Mutations in a minibinder against an Alteromonadaceae arsenate reductase

A phenylalanine on a helix was the only aromatic residue at this site on the target, an arsenate reductase from Alteromonadaceae. The site also held leucines and a valine, along with charged and polar side chains. The binder was a helical miniprotein of 74 residues. All structures and outcomes here were computed, and none was checked by experiment.

Target sequence: MSTAVFYHNPKCSKSRQILAFVREQVEEVKVIEYIKNPRSKLELEDIYKKLDILSTHQMIRDQEDEFSKAGLSETSKDDDVLAAIAKYPRLLERPIVVYKNRAAIGRNLDHVVALLLN

Starting binder: SNLSPEEQAEERRLRQRFINLLQRILKELMAMLREAIRAGASEARIQQIRDIIKITIDMLNELFPAQAAAEAAQ

Backbone model:
Amino acid sequence: MSTAVFYHNPKCSKSRQILAFVREQVEEVKVIEYIKNPRSKLELEDIYKKLDILSTHQMIRDQEDEFSKAGLSETSKDDDVLAAIAKYPRLLERPIVVYKNRAAIGRNLDHVVALLLN
Amino acid sequence: SNLSPEEQAEERRLRQRFINLLQRILKELMAMLREAIRAGASEARIQQIRDIIKITIDMLNELFPAQAAAEAAQ
């Protein structure tokens, strides 16, 4: 039995839409409201590894005021980006789905479907 | 669009029903794909199922921006 872990922002319409889809596909979904319950840097590092993306800049919302408030720029190192997300949870791109030791950013339905088919 | 509020509400209801149907179809297609792989189906058969999955995803993607606007009221 495999559980999906879903990093959710209920104020985001895309996050709500993809959560509904994921719940149709797997029996057990653990929902984490990461704004209310901020994730540690260690957990964010684990998510980054499972996403298998080129850099942490692909998992951060650089249009948020917190991006500059955290002192980040386009050249910030991954470690600094992850630390900033831990401090300012709104910086995390959403939703994120973790399933069978892999993850996908749920703004692309193709990636979510590929994840859930493993 | 020149739709009345009532016509707009009906359009949103129909769109949501279509989204729900497509998601159910996608679930069944994903189950079919898993079974075809497990049973050792031909590469051509597996690719046919993948192609239909892609079409279904594309249809859902066309509906998501409109659905996001409709859900702002919820």
């Amino acid at each position: 039995m495999s559980t999906a872990v879903f990093y959710h922002n209920p104020k985001c319409s895309k996050s709500r839409q993809i959560l509904a889809f994921v719940r149709e596909q797997v029996e057990e979904v653990k929902v984490i409201e990461y704004i209310k319950n901020p994730r540690s840097k260690l957990e964010l590092e684990d998510i980054y590894k499972k996403l298998d993306i080129l850099s942490t800049h692909q998992m951060i919302r650089d249009q948020e005021d917190e991006f500059s408030k955290a002192g980040l720029s386009e050249t910030s190192k991954d470690d600094d980006v992850l630390a900033a997300i831990a401090k300012y949870p709104r910086l995390l791109e959403r939703p994120i789905v973790v399933y069978k030791n892999r993850a996908a950013i749920g703004r692309n339905l193709d990636h979510v479907v590929a994840l859930l088919l493993n | 669009s020149n739709l009345s509020p009532e016509e707009q509400a009906e359009e949103r209801r129909l769109r949501q029903r279509f989204i729900n149907l497509l998601q159910r179809i996608l679930k069944e297609l994903m189950a079919m794909l898993r079974e075809a792989i497990r049973a050792g189906a031909s590469e051509a058969r597996i690719q046919q199922i993948r192609d239909i999955i892609k079409i279904t995803i594309d249809m859902l993607n066309e509906l998501f921006p409109a659905q996001a606007a409709a859900e702002a009221a919820q």

At the start, the binder's first helix lay against target F21, Q25, V113, L116 and L117. Its second helix met target Q17, L109, D110 and V113. Each candidate was made from the template, the best design up to that point, and compared with it.

The first candidate carried Q23F, which I read as a large gain in predicted affinity. On the first helix, glutamine had touched only target F21, whereas phenylalanine also reached target L109, probably covering the nonpolar surface better. The binder shifted, gaining a hydrogen bond from its Q16 to target Q17 and losing the salt bridge from its K54 to target D110. This became the template.

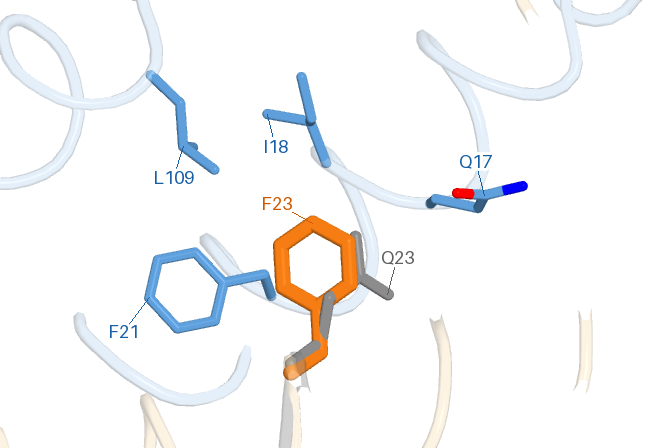
Q23F with target Q17, I18, F21 and L109, the old binder overlaid on the new pose, showing the old side chain in gray, the new in orange and the target in blue. Each close-up shows one of several predicted models, with close polar atoms joined by dashes; the discussion ignores those that don't recur across predictions.

Calculations indicated that F23L with R34W strongly disfavored complex formation. Binder F23 had touched target F21 and L109, while R34, farther along the same helix, had hydrogen-bonded to target Q25 and the L116 backbone. No reliable placement emerged for the mutant, and neither mutation could be blamed alone. Both were dropped.

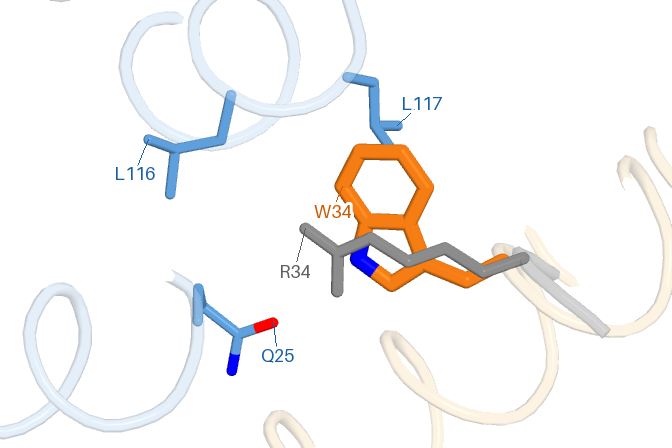
R34W with target Q25, L116 and L117.

The E71V mutant was expected to bind about as well as the template. Near the end of the second helix, glutamate had touched target C12 and hydrogen-bonded to target S13, while valine made no lasting contact. Those interactions apparently added little. The template kept E71.

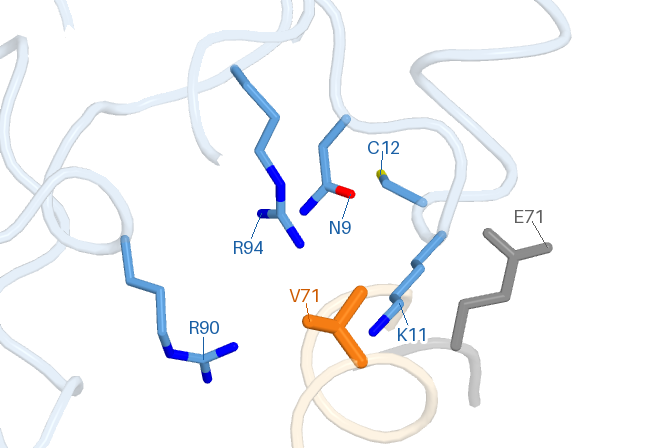
E71V with target N9, K11, C12, R90 and R94, the old binder overlaid on the new pose.

My read on F23M was a loss in predicted affinity. Methionine stayed against target F21 but lost target L109, suggesting that a flexible chain spanned the pair less well than a flat ring. F23 stayed.

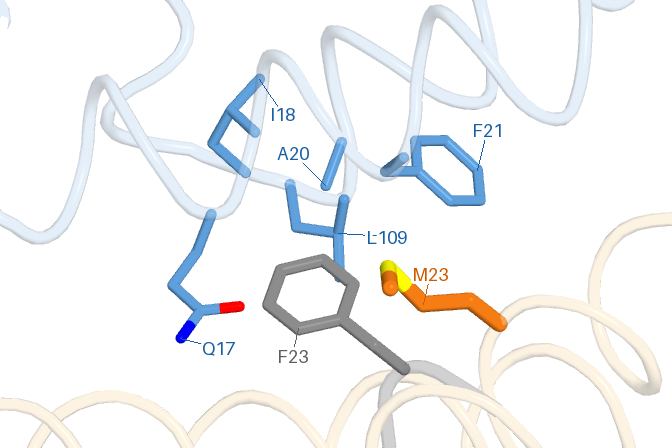
F23M with target Q17, I18, A20, F21 and L109.

In the calculations, I57L with P65D, both on the second helix, favored complex formation. Leucine met target L109, D110 and V113 as isoleucine had, and neither residue at binder position 65 made a lasting contact. Binder N61 gained a hydrogen bond to target D110, although binder D58 also came near that like charge. Removing a proline may have helped the helix, but this candidate could not separate the mutations. Both were carried forward.

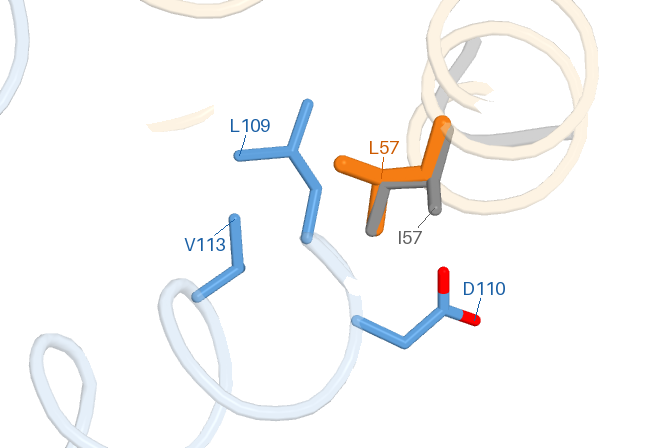
I57L with target L109, D110 and V113.

The K27I mutant was predicted to bind more tightly than the template. Lysine on the first helix had rested against target E24, and isoleucine kept that contact while adding target F21. It probably extended the nonpolar cover around that ring. The mutation was kept.

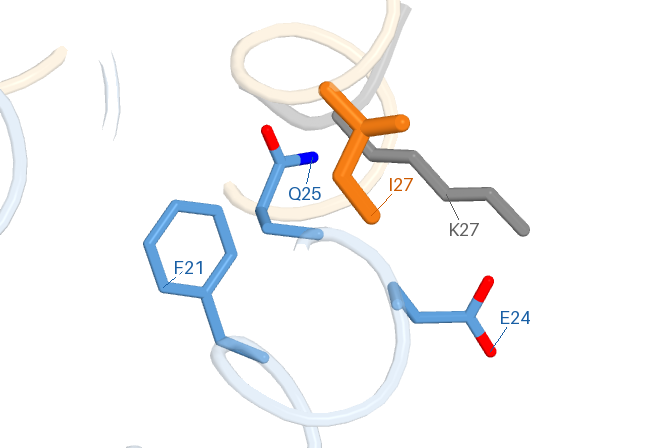
K27I with target F21, E24 and Q25.

I read L60H with Q67M as a large loss in modelled affinity. On the second helix, histidine still touched target L109, but was a more polar partner than leucine. Methionine gave up glutamine's hydrogen bonds to target S13 and Q17, and binder Q16 and F64 also lost contacts with target Q17. Either mutation could have been responsible, and neither was kept.

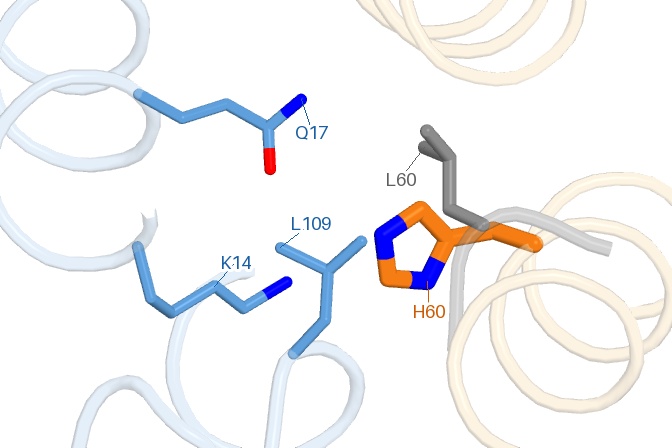
L60H with target K14, Q17 and L109.

F23Y was computed to disfavor the complex strongly. Tyrosine touched target Q17 and F21 but lost target L109, and binder N61 lost its hydrogen bond to that leucine's backbone. The added hydroxyl probably fitted poorly in a nonpolar spot, so an aromatic ring alone seemed insufficient. The template was unchanged.

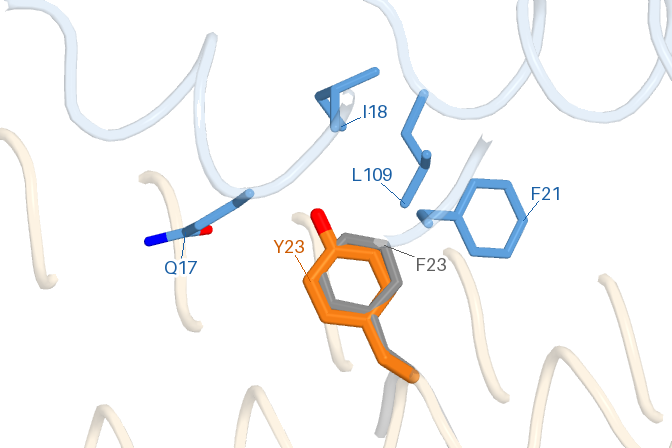
F23Y with target Q17, I18, F21 and L109.

The A68E mutant was expected to bind much like the template. Alanine on the second helix had made no lasting contact. Glutamate formed a salt bridge with target K14, while binder Q67 lost its hydrogen bond to target S13. These effects may have cancelled, and A68 stayed.

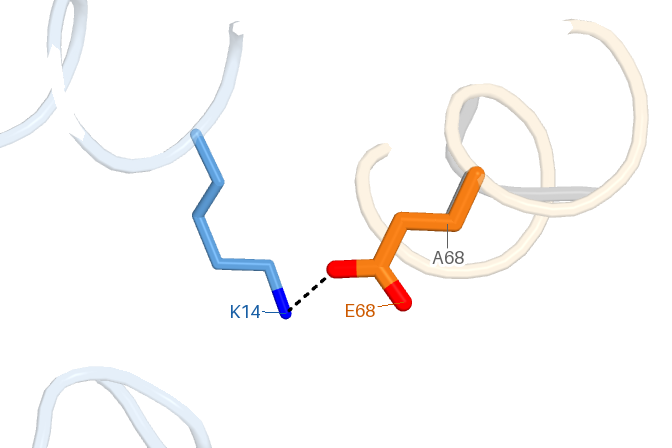
A68E with target K14.

D51R looked to me like no real change in predicted affinity. Neither side chain at this second-helix position held a contact with the target, which probably explained why reversing the charge mattered so little. It was not adopted.

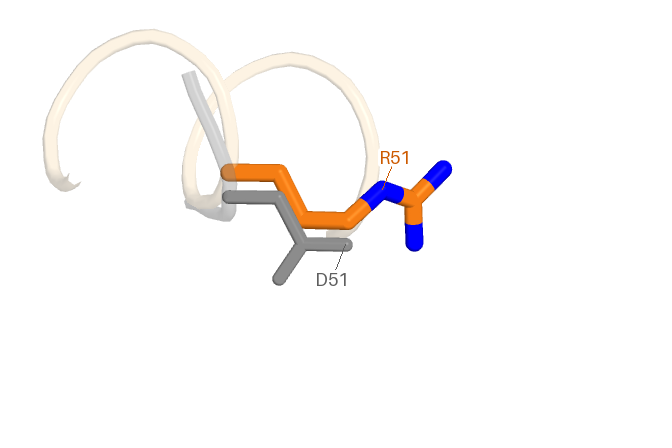
D51R, with no target residue near enough to be drawn.

Calculations indicated that Q16L was neutral toward complex formation. Glutamine on the first helix had hydrogen-bonded to target Q17, which leucine only grazed. The bond seemed dispensable, perhaps because water could satisfy the same groups. Binder Q16 stayed.

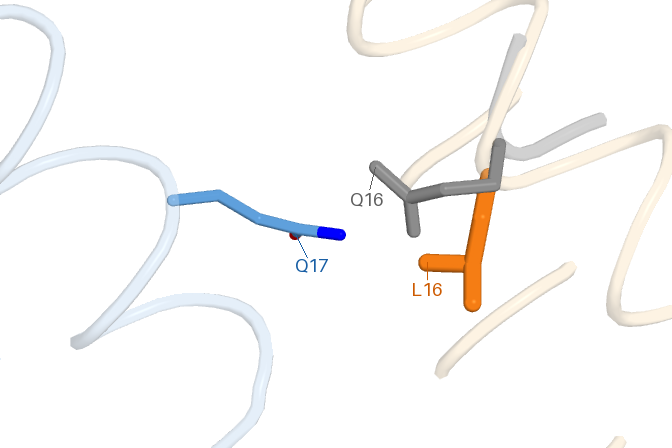
Q16L with target Q17.

The L57I mutant, a reversion, was predicted to bind about as well as the template. Both isomers touched target L109, D110 and V113. Target D110 lost its hydrogen bond from binder N61 and a salt bridge with binder K54 that had re-formed by then, but was also relieved of binder D58's nearby charge. The tie hinted that P65D had supplied the earlier paired gain, though the template had since changed. L57 stayed.

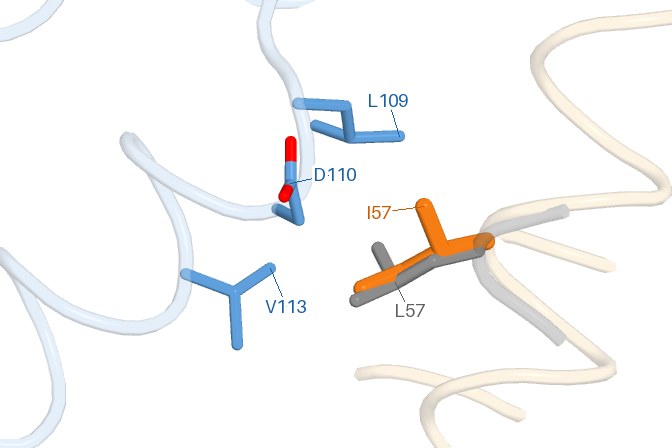
L57I with target L109, D110 and V113.

My read on binder L21R was no real difference in computed affinity. Neither leucine nor arginine at this first-helix position engaged the target steadily, and the mutation was left out.

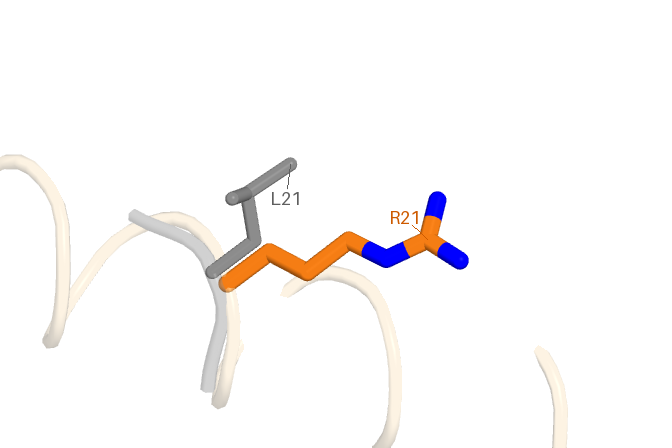
Binder L21R, with no target residue near enough to be drawn.

M30I with N61P disfavored the complex in the calculations. On the first helix, isoleucine kept methionine's contacts with target F21, Q25 and V113 but lost target L117. On the second, proline removed asparagine's hydrogen bonds to target D110 and the L109 backbone, and may have distorted the helix. Their shares of the loss were unknown, and both were dropped.

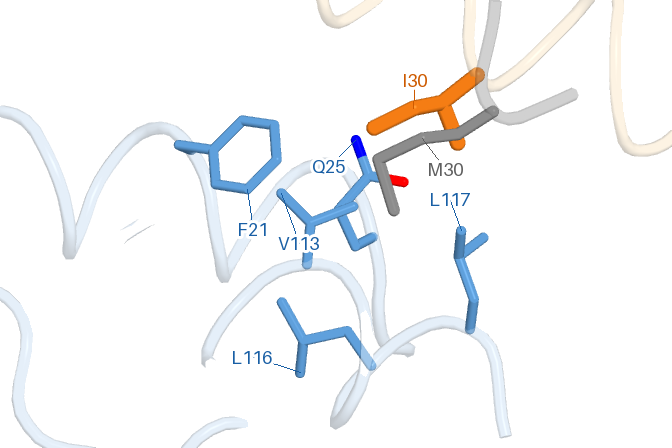
M30I with target F21, Q25, V113, L116 and L117.

The I53K mutant was expected to bind far less tightly than the template. Isoleucine on the second helix had only brushed target V113, whereas lysine formed a salt bridge with target D110. The binder shifted, and its L26 and M30 both left target F21. The new charge pair probably came at the expense of more valuable nonpolar packing. I53 stayed.

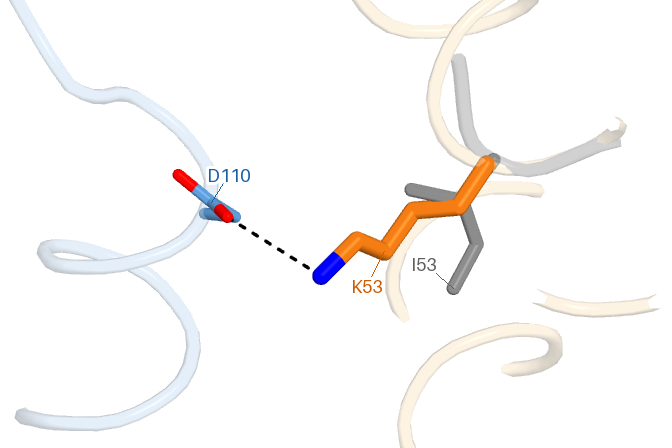
I53K with target D110, the old binder overlaid on the new pose.

I read F64L as a gain in predicted affinity. On the second helix, leucine retained phenylalanine's contacts with target K14 and Q17 but gave up target I18. Binder D65 gained a salt bridge with target K14 and binder N61 a hydrogen bond to target N108, while hydrogen bonds to target S13 were lost. The smaller side chain may have let its neighbors settle closer. This became the template.

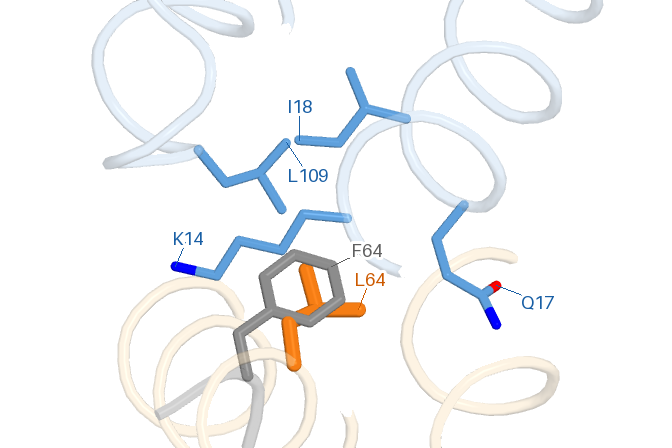
F64L with target K14, Q17, I18 and L109.

Calculations indicated that L57F strongly disfavored complex formation. Phenylalanine met target L109, D110 and V113 as leucine had, but binder K54 lost its salt bridge to target D110 and binder N61 its hydrogen bond to target N108. Since both leucine and isoleucine were tolerated, the ring was probably too bulky. It was dropped.

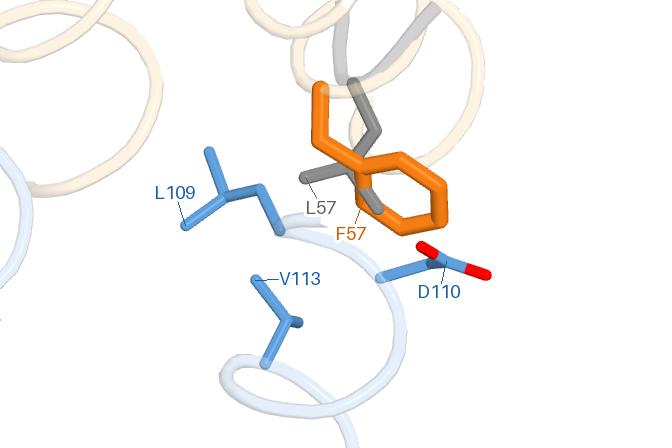
L57F with target L109, D110 and V113.

The best design carried Q23F, K27I, I57L, F64L and P65D. It was predicted to bind far better than the starting binder, with a confidently modelled interface.

Final binder: SNLSPEEQAEERRLRQRFINLLFRILIELMAMLREAIRAGASEARIQQIRDIIKITLDMLNELLDAQAAAEAAQ

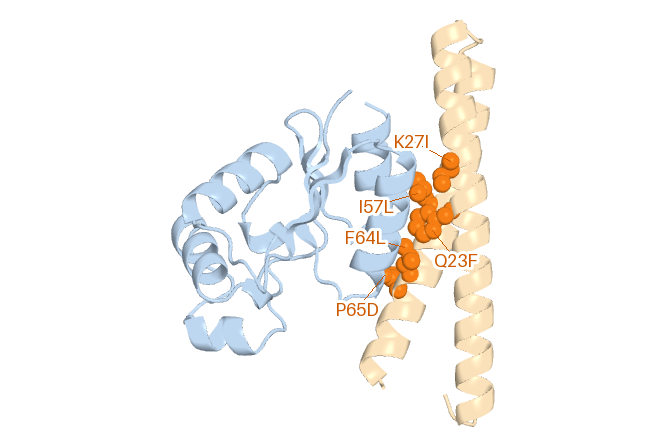
The final complex, with the target in pale blue, the binder in pale orange and side chains that differ from the start as orange spheres.

On the binder's first helix, the predictions favored a nonpolar cluster around target F21, made of F23, L26, I27 and M30. Binder position 23 was demanding: phenylalanine bridged target F21 and L109, which glutamine, methionine and tyrosine did not. Binder L33 and R34 covered target L117, though neither was tested alone.

On the second helix, the predictions favored medium aliphatic side chains, with leucine or isoleucine at binder position 57 and leucine at 64, each preferred to phenylalanine. Binder L60 against target L109, the hydrogen bonds of binder N61 and Q67, and binder D65 near target K14 looked worth keeping, although those positions were only changed in pairs. Binder positions 16, 21, 51, 68 and 71 tolerated the mutations tried. The predictions argued against a hydroxyl on the ring at binder position 23, extra bulk at 57 and lysine at 53, where a new salt bridge came with lost packing on target F21.